Scientist: The target is a Streptomyces protein with an HNH endonuclease signature motif: MTTTRLTLLERLMQKTDRSGKCWLWTASLTSRGYGKVRVNGRYCMAHRVAYELLVGPVPEGLELDHLCRVRHCINPAHLEAVTHHENVLRGASHVAVLAQQTECLRGHPFDEANTFINSFGSRVCRTCKRERNRKYMAAKRAAARRDGAQ

The starting minibinder is: QAEEKLEKQFRKMFAKFTELFGKYFDLKETGKDKKAREKNKKEILSLAKKFRKALKKSGLTDEELAEIAKSGGFSALIQYMENLEKILKNQ

Predicted complex (target, then binder):
């Protein structure tokens, strides 16, 4: 690793909070919550710069996915290079984090009586499922499918 | 099954490297605990040596390792380990 790359790495590490397992970027963020850093007059994604310094180039056609779900984490151990298709599918799976809420998106409670667990392990609002089933005049209960498994 | 076990081993070693590397910068920022810095340096170098030994024992090519890791990054991981070792030896 050249002196210039070591200096850049030190700059990144100085701008991270490492008190937990994540390496949380403490400087500027993009509007989408990703850390950004200026390298040779250009803004770059901090997590990508950290990955390329500590792991290596991101392979052609792959994107970096945050395994920890924290967008401003730059710890390369929390990143995985995946295809765009896989990244999109994992993003859809991460909507299941919203299932930790006490209510569905329409305000129905996720209590024991109103919660059904589908075949992917996600909570499904029974009230919403009944309404969808009625609208389609469809057969029996079916869990909403999410194509987020790999 | 052997491939899954090997991937888990390498991911665990990489996670440990990032932990020790983060500690390297924490200790550098405080600047005062010479013994802790030397212990951290020794741990990183020892782990790099174990990692190289595990790779040699596996007999796997970079292409085979990339398939097992499903990341395309094992050759880059090897380079990361070598670069880190050079940095620590040149202090």
């Amino acid at each position: 690793m050249t002196t210039t790359r070591l200096t850049l790495l030190e700059r990144l590490m100085q701008k991270t909070d490492r008190s937990g397992k994540c390496w949380l970027w403490t400087a500027s963020l993009t509007s989408r919550g990703y850390g950004k850093v200026r390298v040779n007059g250009r803004y770059c994604m901090a997590h990508r710069v950290a990955y390329e310094l500590l792991v290596g180039p991101v392979p052609e056609g792959l994107e970096l996915d945050h395994l920890c779900r924290v967008r401003h984490c730059i710890n390369p151990a929390h990143l995985e290079a995946v295809t765009h298709h896989e990244n999109v599918l994992r993003g859809a799976s991460h909507v299941a984090v919203l299932a930790q809420q006490t209510e569905c998106l329409r305000g129905h409670p996720f209590d024991e009586a109103n919660t059904f667990i589908n075949s992917f392990g996600s909570r499904v609002c029974r009230t919403c499922k009944r309404e969808r089933n009625r609208k389609y005049m469809a057969a029996k209960r079916a869990a909403a499918r999410r194509d987020g498994a790999q | 099954q052997a491939e899954e076990k090997l991937e888990k081993q390498f991911r665990k070693m990489f996670a440990k490297f990032t932990e020790l590397f983060g500690k390297y910068f924490d200790l550098k920022e405080t600047g005062k605990d010479k013994k802790a810095r030397e212990k951290n340096k020794k741990e990183i170098l020892s782990l790099a040596k174990k990692f190289r030994k595990a790779l040699k024992k596996s007999g796997l090519t970079d292409e085979e390792l990339a398939e097992i890791a499903k990341s395309g990054g094992f050759s880059a991981l090897i380079q990361y380990m070598e670069n880190l070792e050079k940095i620590l030896k040149n202090q």

Where do they meet?

Colleague: Binder helix 1 lays F14, T18, F21 and F25 across target L9, M13, W23, L54, P76 and A77, while its D26 and K28 form salt bridges with target R18 and E10. From helix 4, Y80 rests on target L54 and V55. Structures and binding outcomes alike are computer predictions, not measurements.

Scientist: Call the best design so far the reference. Is binding worse or better with F25L+E29A?

Colleague: Neither; predicted binding is about unchanged, so the reference stays. In helix 1, the smaller L25 keeps target L9 and M13 but loses E10, and A29 gives up a faint contact with target Q14. The binder shifts and gains salt bridges to target R126 and K129, which may compensate.

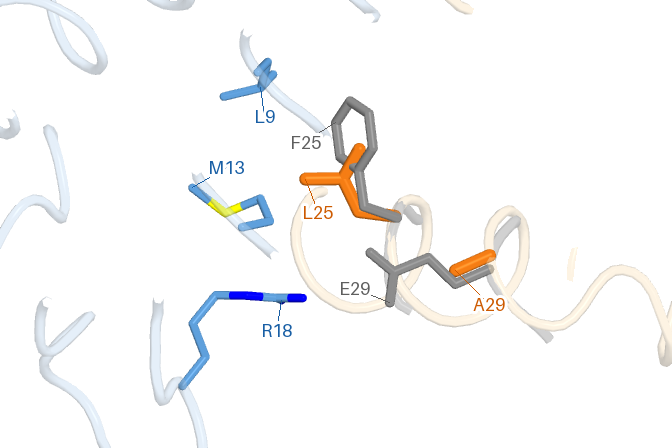
F25L+E29A near target L9, M13 and R18, with old side chains gray, new ones orange and target residues blue. The close-ups each come from a single predicted structure, whose polar contacts are dashed; some don't hold up in repeat predictions, and the text doesn't count them.

Scientist: Were the binder to carry T18F+G22L, how would it fare?

Colleague: Likely worse than the reference. Binder T18 sits against target W23 and A77, and G22 grazes target M13, R18 and W23. The variant has no reliable placement, so crowding by the two larger side chains is only an inference.

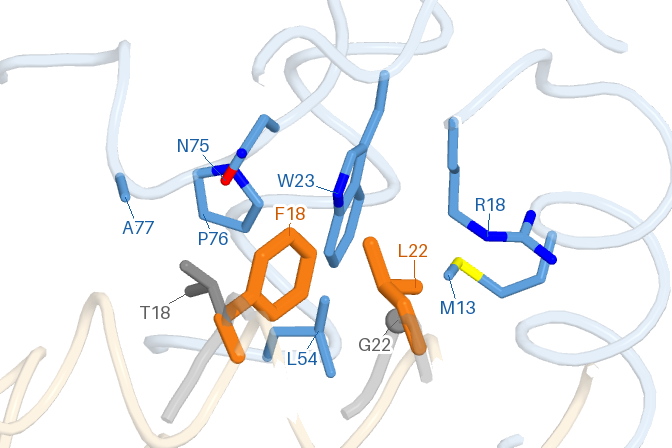
T18F+G22L overlaid on the reference pose, near target R18, W23 and A77.

Scientist: Does D26L+I87T reduce affinity?

Colleague: Yes, it is predicted to. Leucine cannot keep binder D26's salt bridge to target R18, and threonine offers less nonpolar surface where I87, in helix 4, meets target M1. Either could matter, but the new pose is too uncertain to tell.

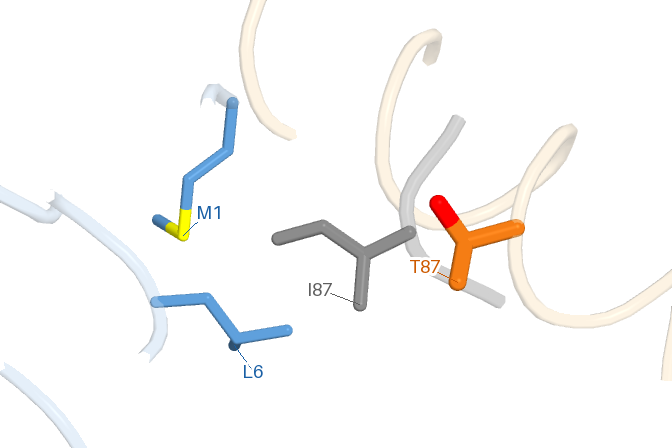
I87T beside target M1 and L6.

Scientist: Does the binder bind better with G22S+N83R?

Colleague: Yes, far better in the prediction, and this becomes the reference. Where glycine hardly reaches the target, S22 hydrogen-bonds to target R18. In helix 4, N83 has no stable partner, whereas the long R83 lies on target L54 and hydrogen-bonds to the backbone of L53 and V55. These bonds plausibly outweigh the like charge of nearby target R5, though the pose also shifts and neither mutation is tested alone.

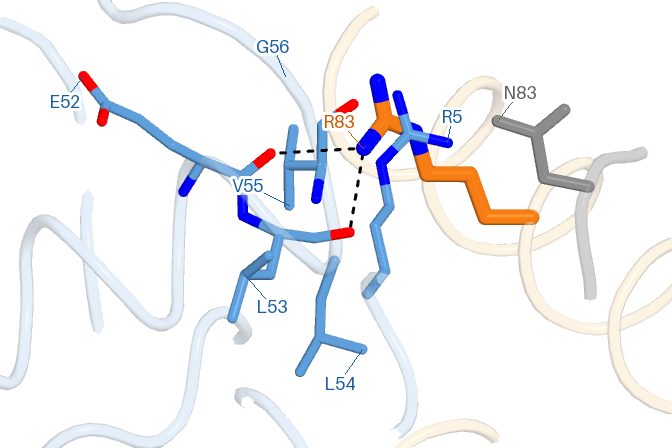
N83R among target R5, L53, L54 and V55, with the old binder overlaid on the new pose.

Scientist: Say we engineer in F25L+S75I. Gain, loss or no real change?

Colleague: A large predicted loss. Binder F25 now covers target E10, M13, Q14 and R18, and leucine keeps only M13 as the pose shifts. Position 75, in helix 4, has no lasting contact before or after, but could act indirectly.

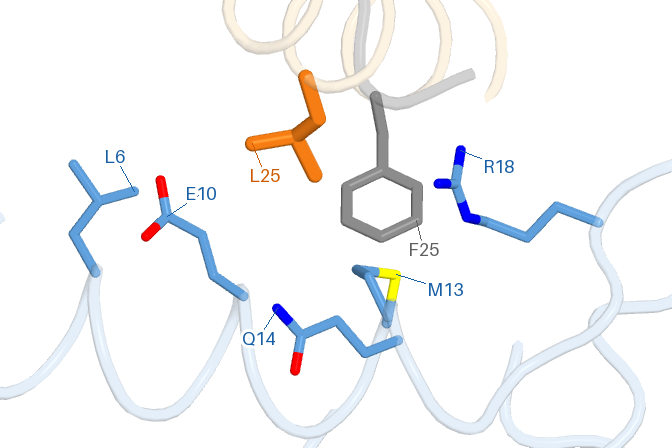
F25L near target E10, M13, Q14 and R18.

Scientist: Is binding worse or better with F25L+Q79G?

Colleague: Much worse, as modelled. Binder L25 retains target M13 and R18 but loses E10 and Q14. In helix 4, Q79 leans on target V55, which glycine only brushes. Glycine may also loosen the helix.

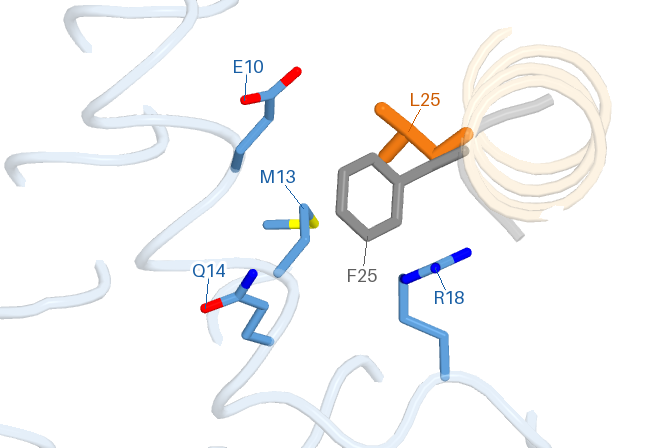
F25L beside target E10, M13, Q14 and R18.

Scientist: How would a binder carrying E7K+Y80F fare?

Colleague: Likely better than the reference, which it replaces. Binder position 7, in helix 1, has no steady partner with either charge. F80 stays on target L54, while binder F21 trades target L9 for W23. Shedding tyrosine's hydroxyl may suit this nonpolar patch, but the charge reversal could contribute too.

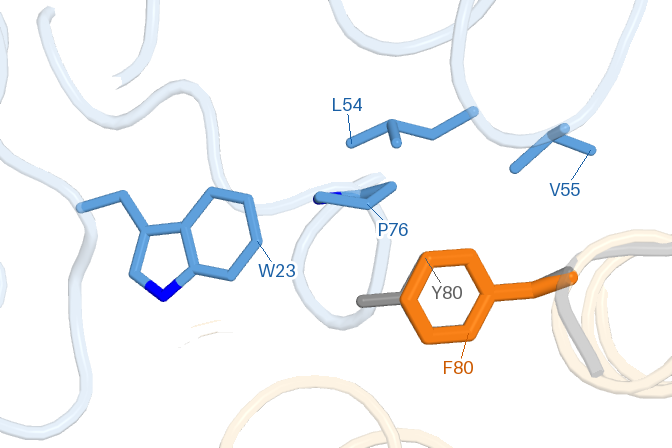
Y80F among target W23, L54, V55 and P76.

Scientist: Does F25L+K34P reduce affinity?

Colleague: Yes, computed affinity falls. Binder L25 touches target M13 and R18 in place of E10, M13 and Q14, and binder F21 loses target M13 and W23. Position 34 makes no stable contact, but proline there might disturb helix 2.

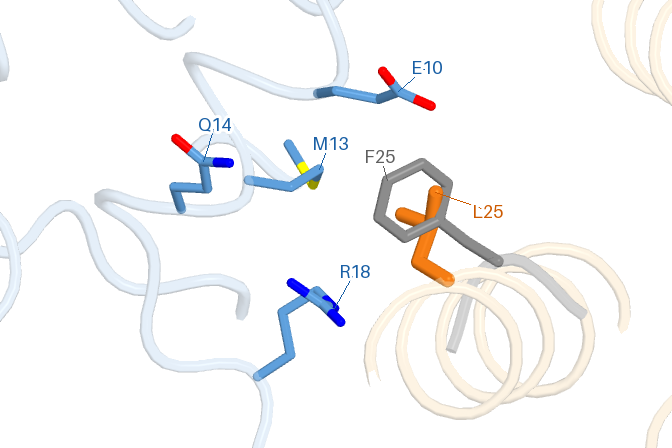
F25L with target E10, M13, Q14 and R18.

Scientist: Does it bind better with T18Y+E29N?

Colleague: No, it is predicted to be far worse. In the reference, T18 nestles among target W23, N75 and A77, and E29 hydrogen-bonds to target Q14. The variant cannot be placed reliably, but as with T18F, a ring may be too large for that spot.

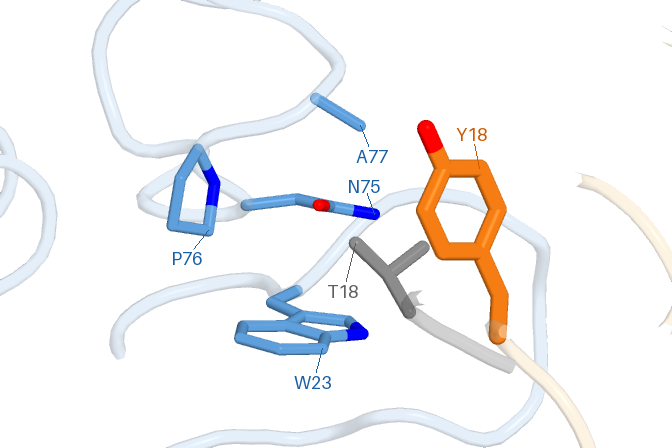
T18Y near target W23, N75, P76 and A77.

Scientist: Suppose we introduce F25Q+F80N. Gain, loss or no real change?

Colleague: A large computed loss. Binder Q25 still meets target E10 and M13, but N80 only skims target L54 and V55, and the binder shifts. Replacing two aromatic rings with polar amides probably leaves the hydrophobic surface poorly covered.

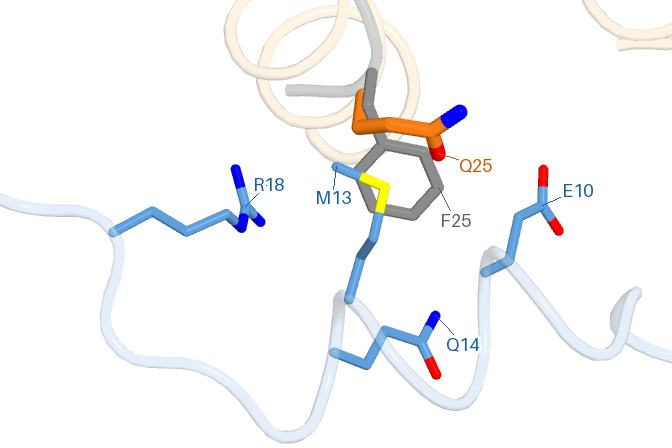
F25Q beside target E10, M13, Q14 and R18.

Scientist: Is binding worse or better with A76W+F80V?

Colleague: Far worse, by prediction. In helix 4, W76 settles on target Y51 and V55, which alanine scarcely reaches. But V80 contacts target V55 instead of L54, and binder R83 loses both target L54 and its bond to the L53 backbone. Added bulk nearby seems no substitute for covering L54.

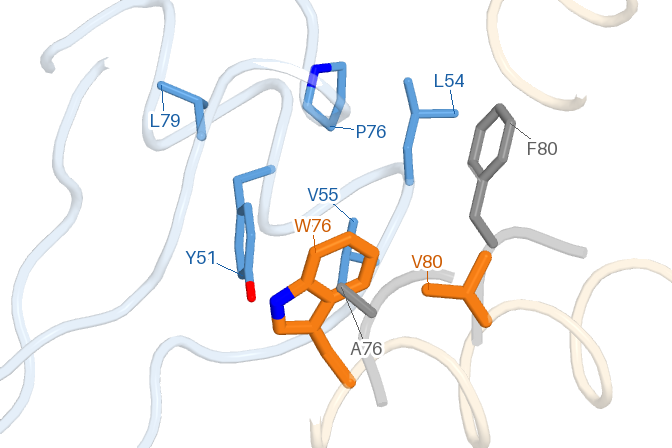
A76W+F80V near target Y51, L54 and V55.

Scientist: Were it to carry S22A+D26E, how would it compare?

Colleague: Likely worse than the reference. Both positions face target R18. Alanine loses serine's hydrogen bonds, and glutamate loses aspartate's salt bridge despite keeping the charge. That suggests side-chain length and geometry matter around this arginine.

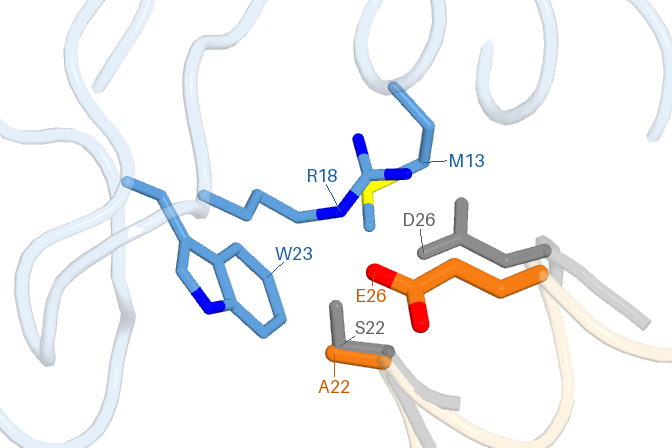
S22A+D26E near target M13, R18 and W23.

Scientist: Does K7Y+F21Y reduce affinity?

Colleague: No, predicted affinity stays about level, and the reference stands. Binder Y21 keeps phenylalanine's contacts with target M13, W23 and L54. Y7 gains a hydrogen bond to target E80, and binder R11 and T18 add others. These bring no clear benefit, perhaps because they merely replace bonds to water.

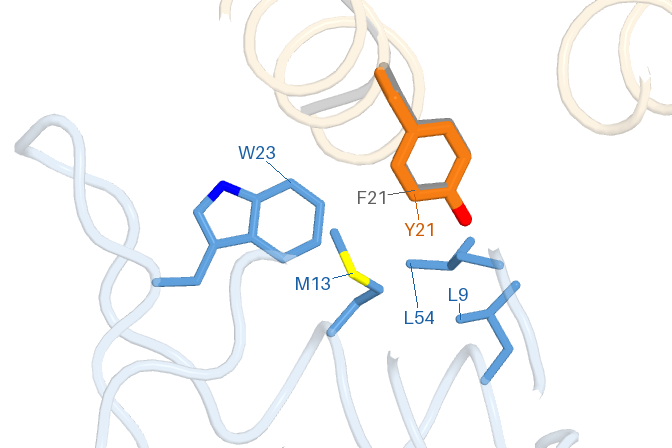
F21Y among target L9, M13, W23 and L54.

Scientist: Does it bind better with Q79L+F80R?

Colleague: No, modelled binding is far worse. Binder L79 loses glutamine's contact with target V55, although R80 lies on target L54 and V55 and bonds to the V55 backbone. Burying a charge there may be costly, and helix 1 also loses contacts, including F21 against target W23.

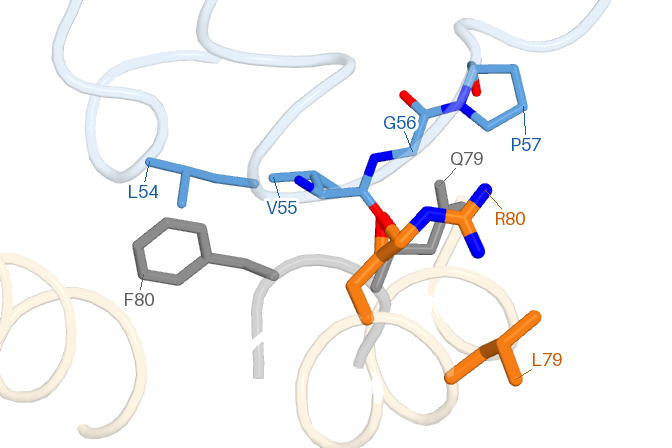
Q79L+F80R near target L54, V55 and G56, with the old binder overlaid on the new pose.

Scientist: Say we build in A76I+F80E. Gain, loss or no real change?

Colleague: A large loss is expected. The pose shifts and neither new side chain holds on to the target, so binder position 80 no longer covers target L54. A carboxylate is probably a poor match for that nonpolar surface.

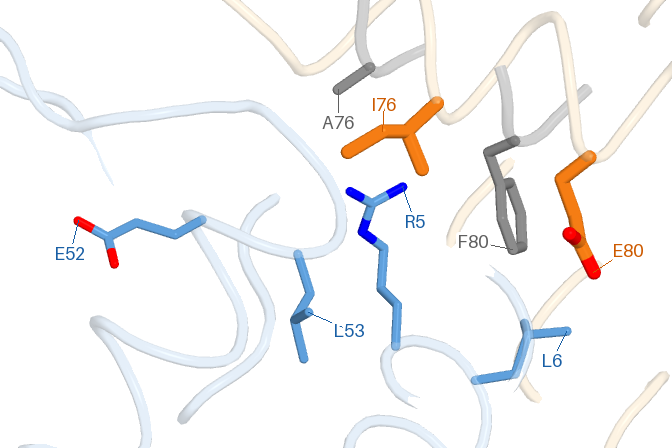
A76I+F80E with target R5, L6, E52 and L53, the old binder overlaid on the new pose.

Scientist: Is binding worse or better with T18N+K28F?

Colleague: Far worse in the prediction, with no dependable pose. Phenylalanine cannot form binder K28's salt bridge to target E10, and asparagine lacks the methyl group that may help T18 fit against target W23 and A77. This step cannot separate the two effects.

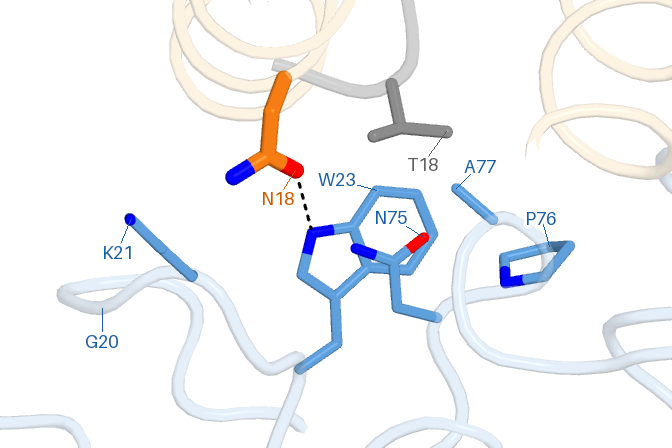
T18N near target W23, N75, P76 and A77.

Scientist: How would the binder fare with F25L+G73V?

Colleague: Likely better than the reference, and both mutations are kept. Binder L25 holds target M13 and swaps E10 and Q14 for R18, while binder F21 regains target L9 but loses M13 and W23. Neither G73 nor V73 has a steady target partner, so the contacts do not explain the gain. Since F25L accompanies level or poorer results elsewhere, valine may be helping, perhaps by stiffening helix 4.

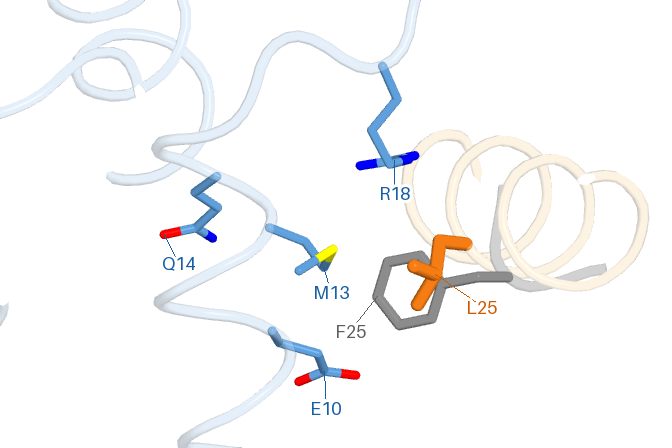
F25L against target E10, M13, Q14 and R18.

Scientist: Which design is best overall?

Colleague: The one carrying E7K+G22S+F25L+G73V+Y80F+N83R, predicted to bind far better than the start, with a confidently modelled interface: QAEEKLKKQFRKMFAKFTELFSKYLDLKETGKDKKAREKNKKEILSLAKKFRKALKKSGLTDEELAEIAKSGVFSALIQFMERLEKILKNQ

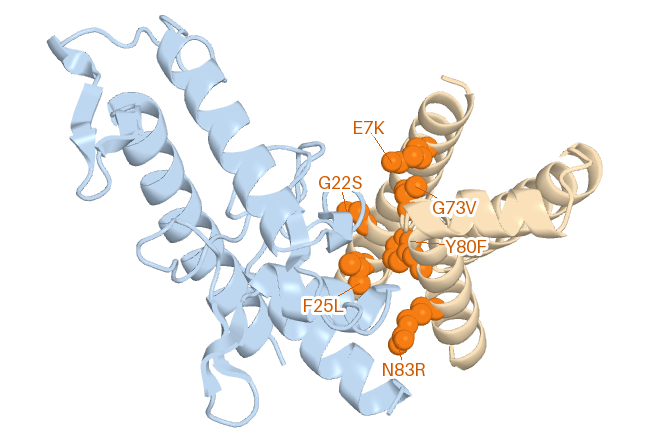
The final complex, with the target pale blue, the binder pale orange and mutated side chains as orange spheres.

Scientist: So what does this target want from a binder?

Colleague: The predictions favor a nonpolar center edged with well-placed polar groups. Binder F14 covers target P76 and A77, an aromatic ring at 21 covers target L54, and a compact T18 fits against target W23. At binder position 25, leucine or phenylalanine can cover target M13, depending on the accompanying mutations. From helix 4, F80 and Q79 rest on target L54 and V55, and R83 reaches the backbone there. Around the edge, binder S22 and D26 hold target R18, K28 pairs with target E10, and R11 with target E80.

The predictions disfavor rings at binder position 18, small, polar or charged replacements for F80, and giving up the contacts with target R18, E10 or V55. Because every step pairs two mutations, each single-position preference remains an inference.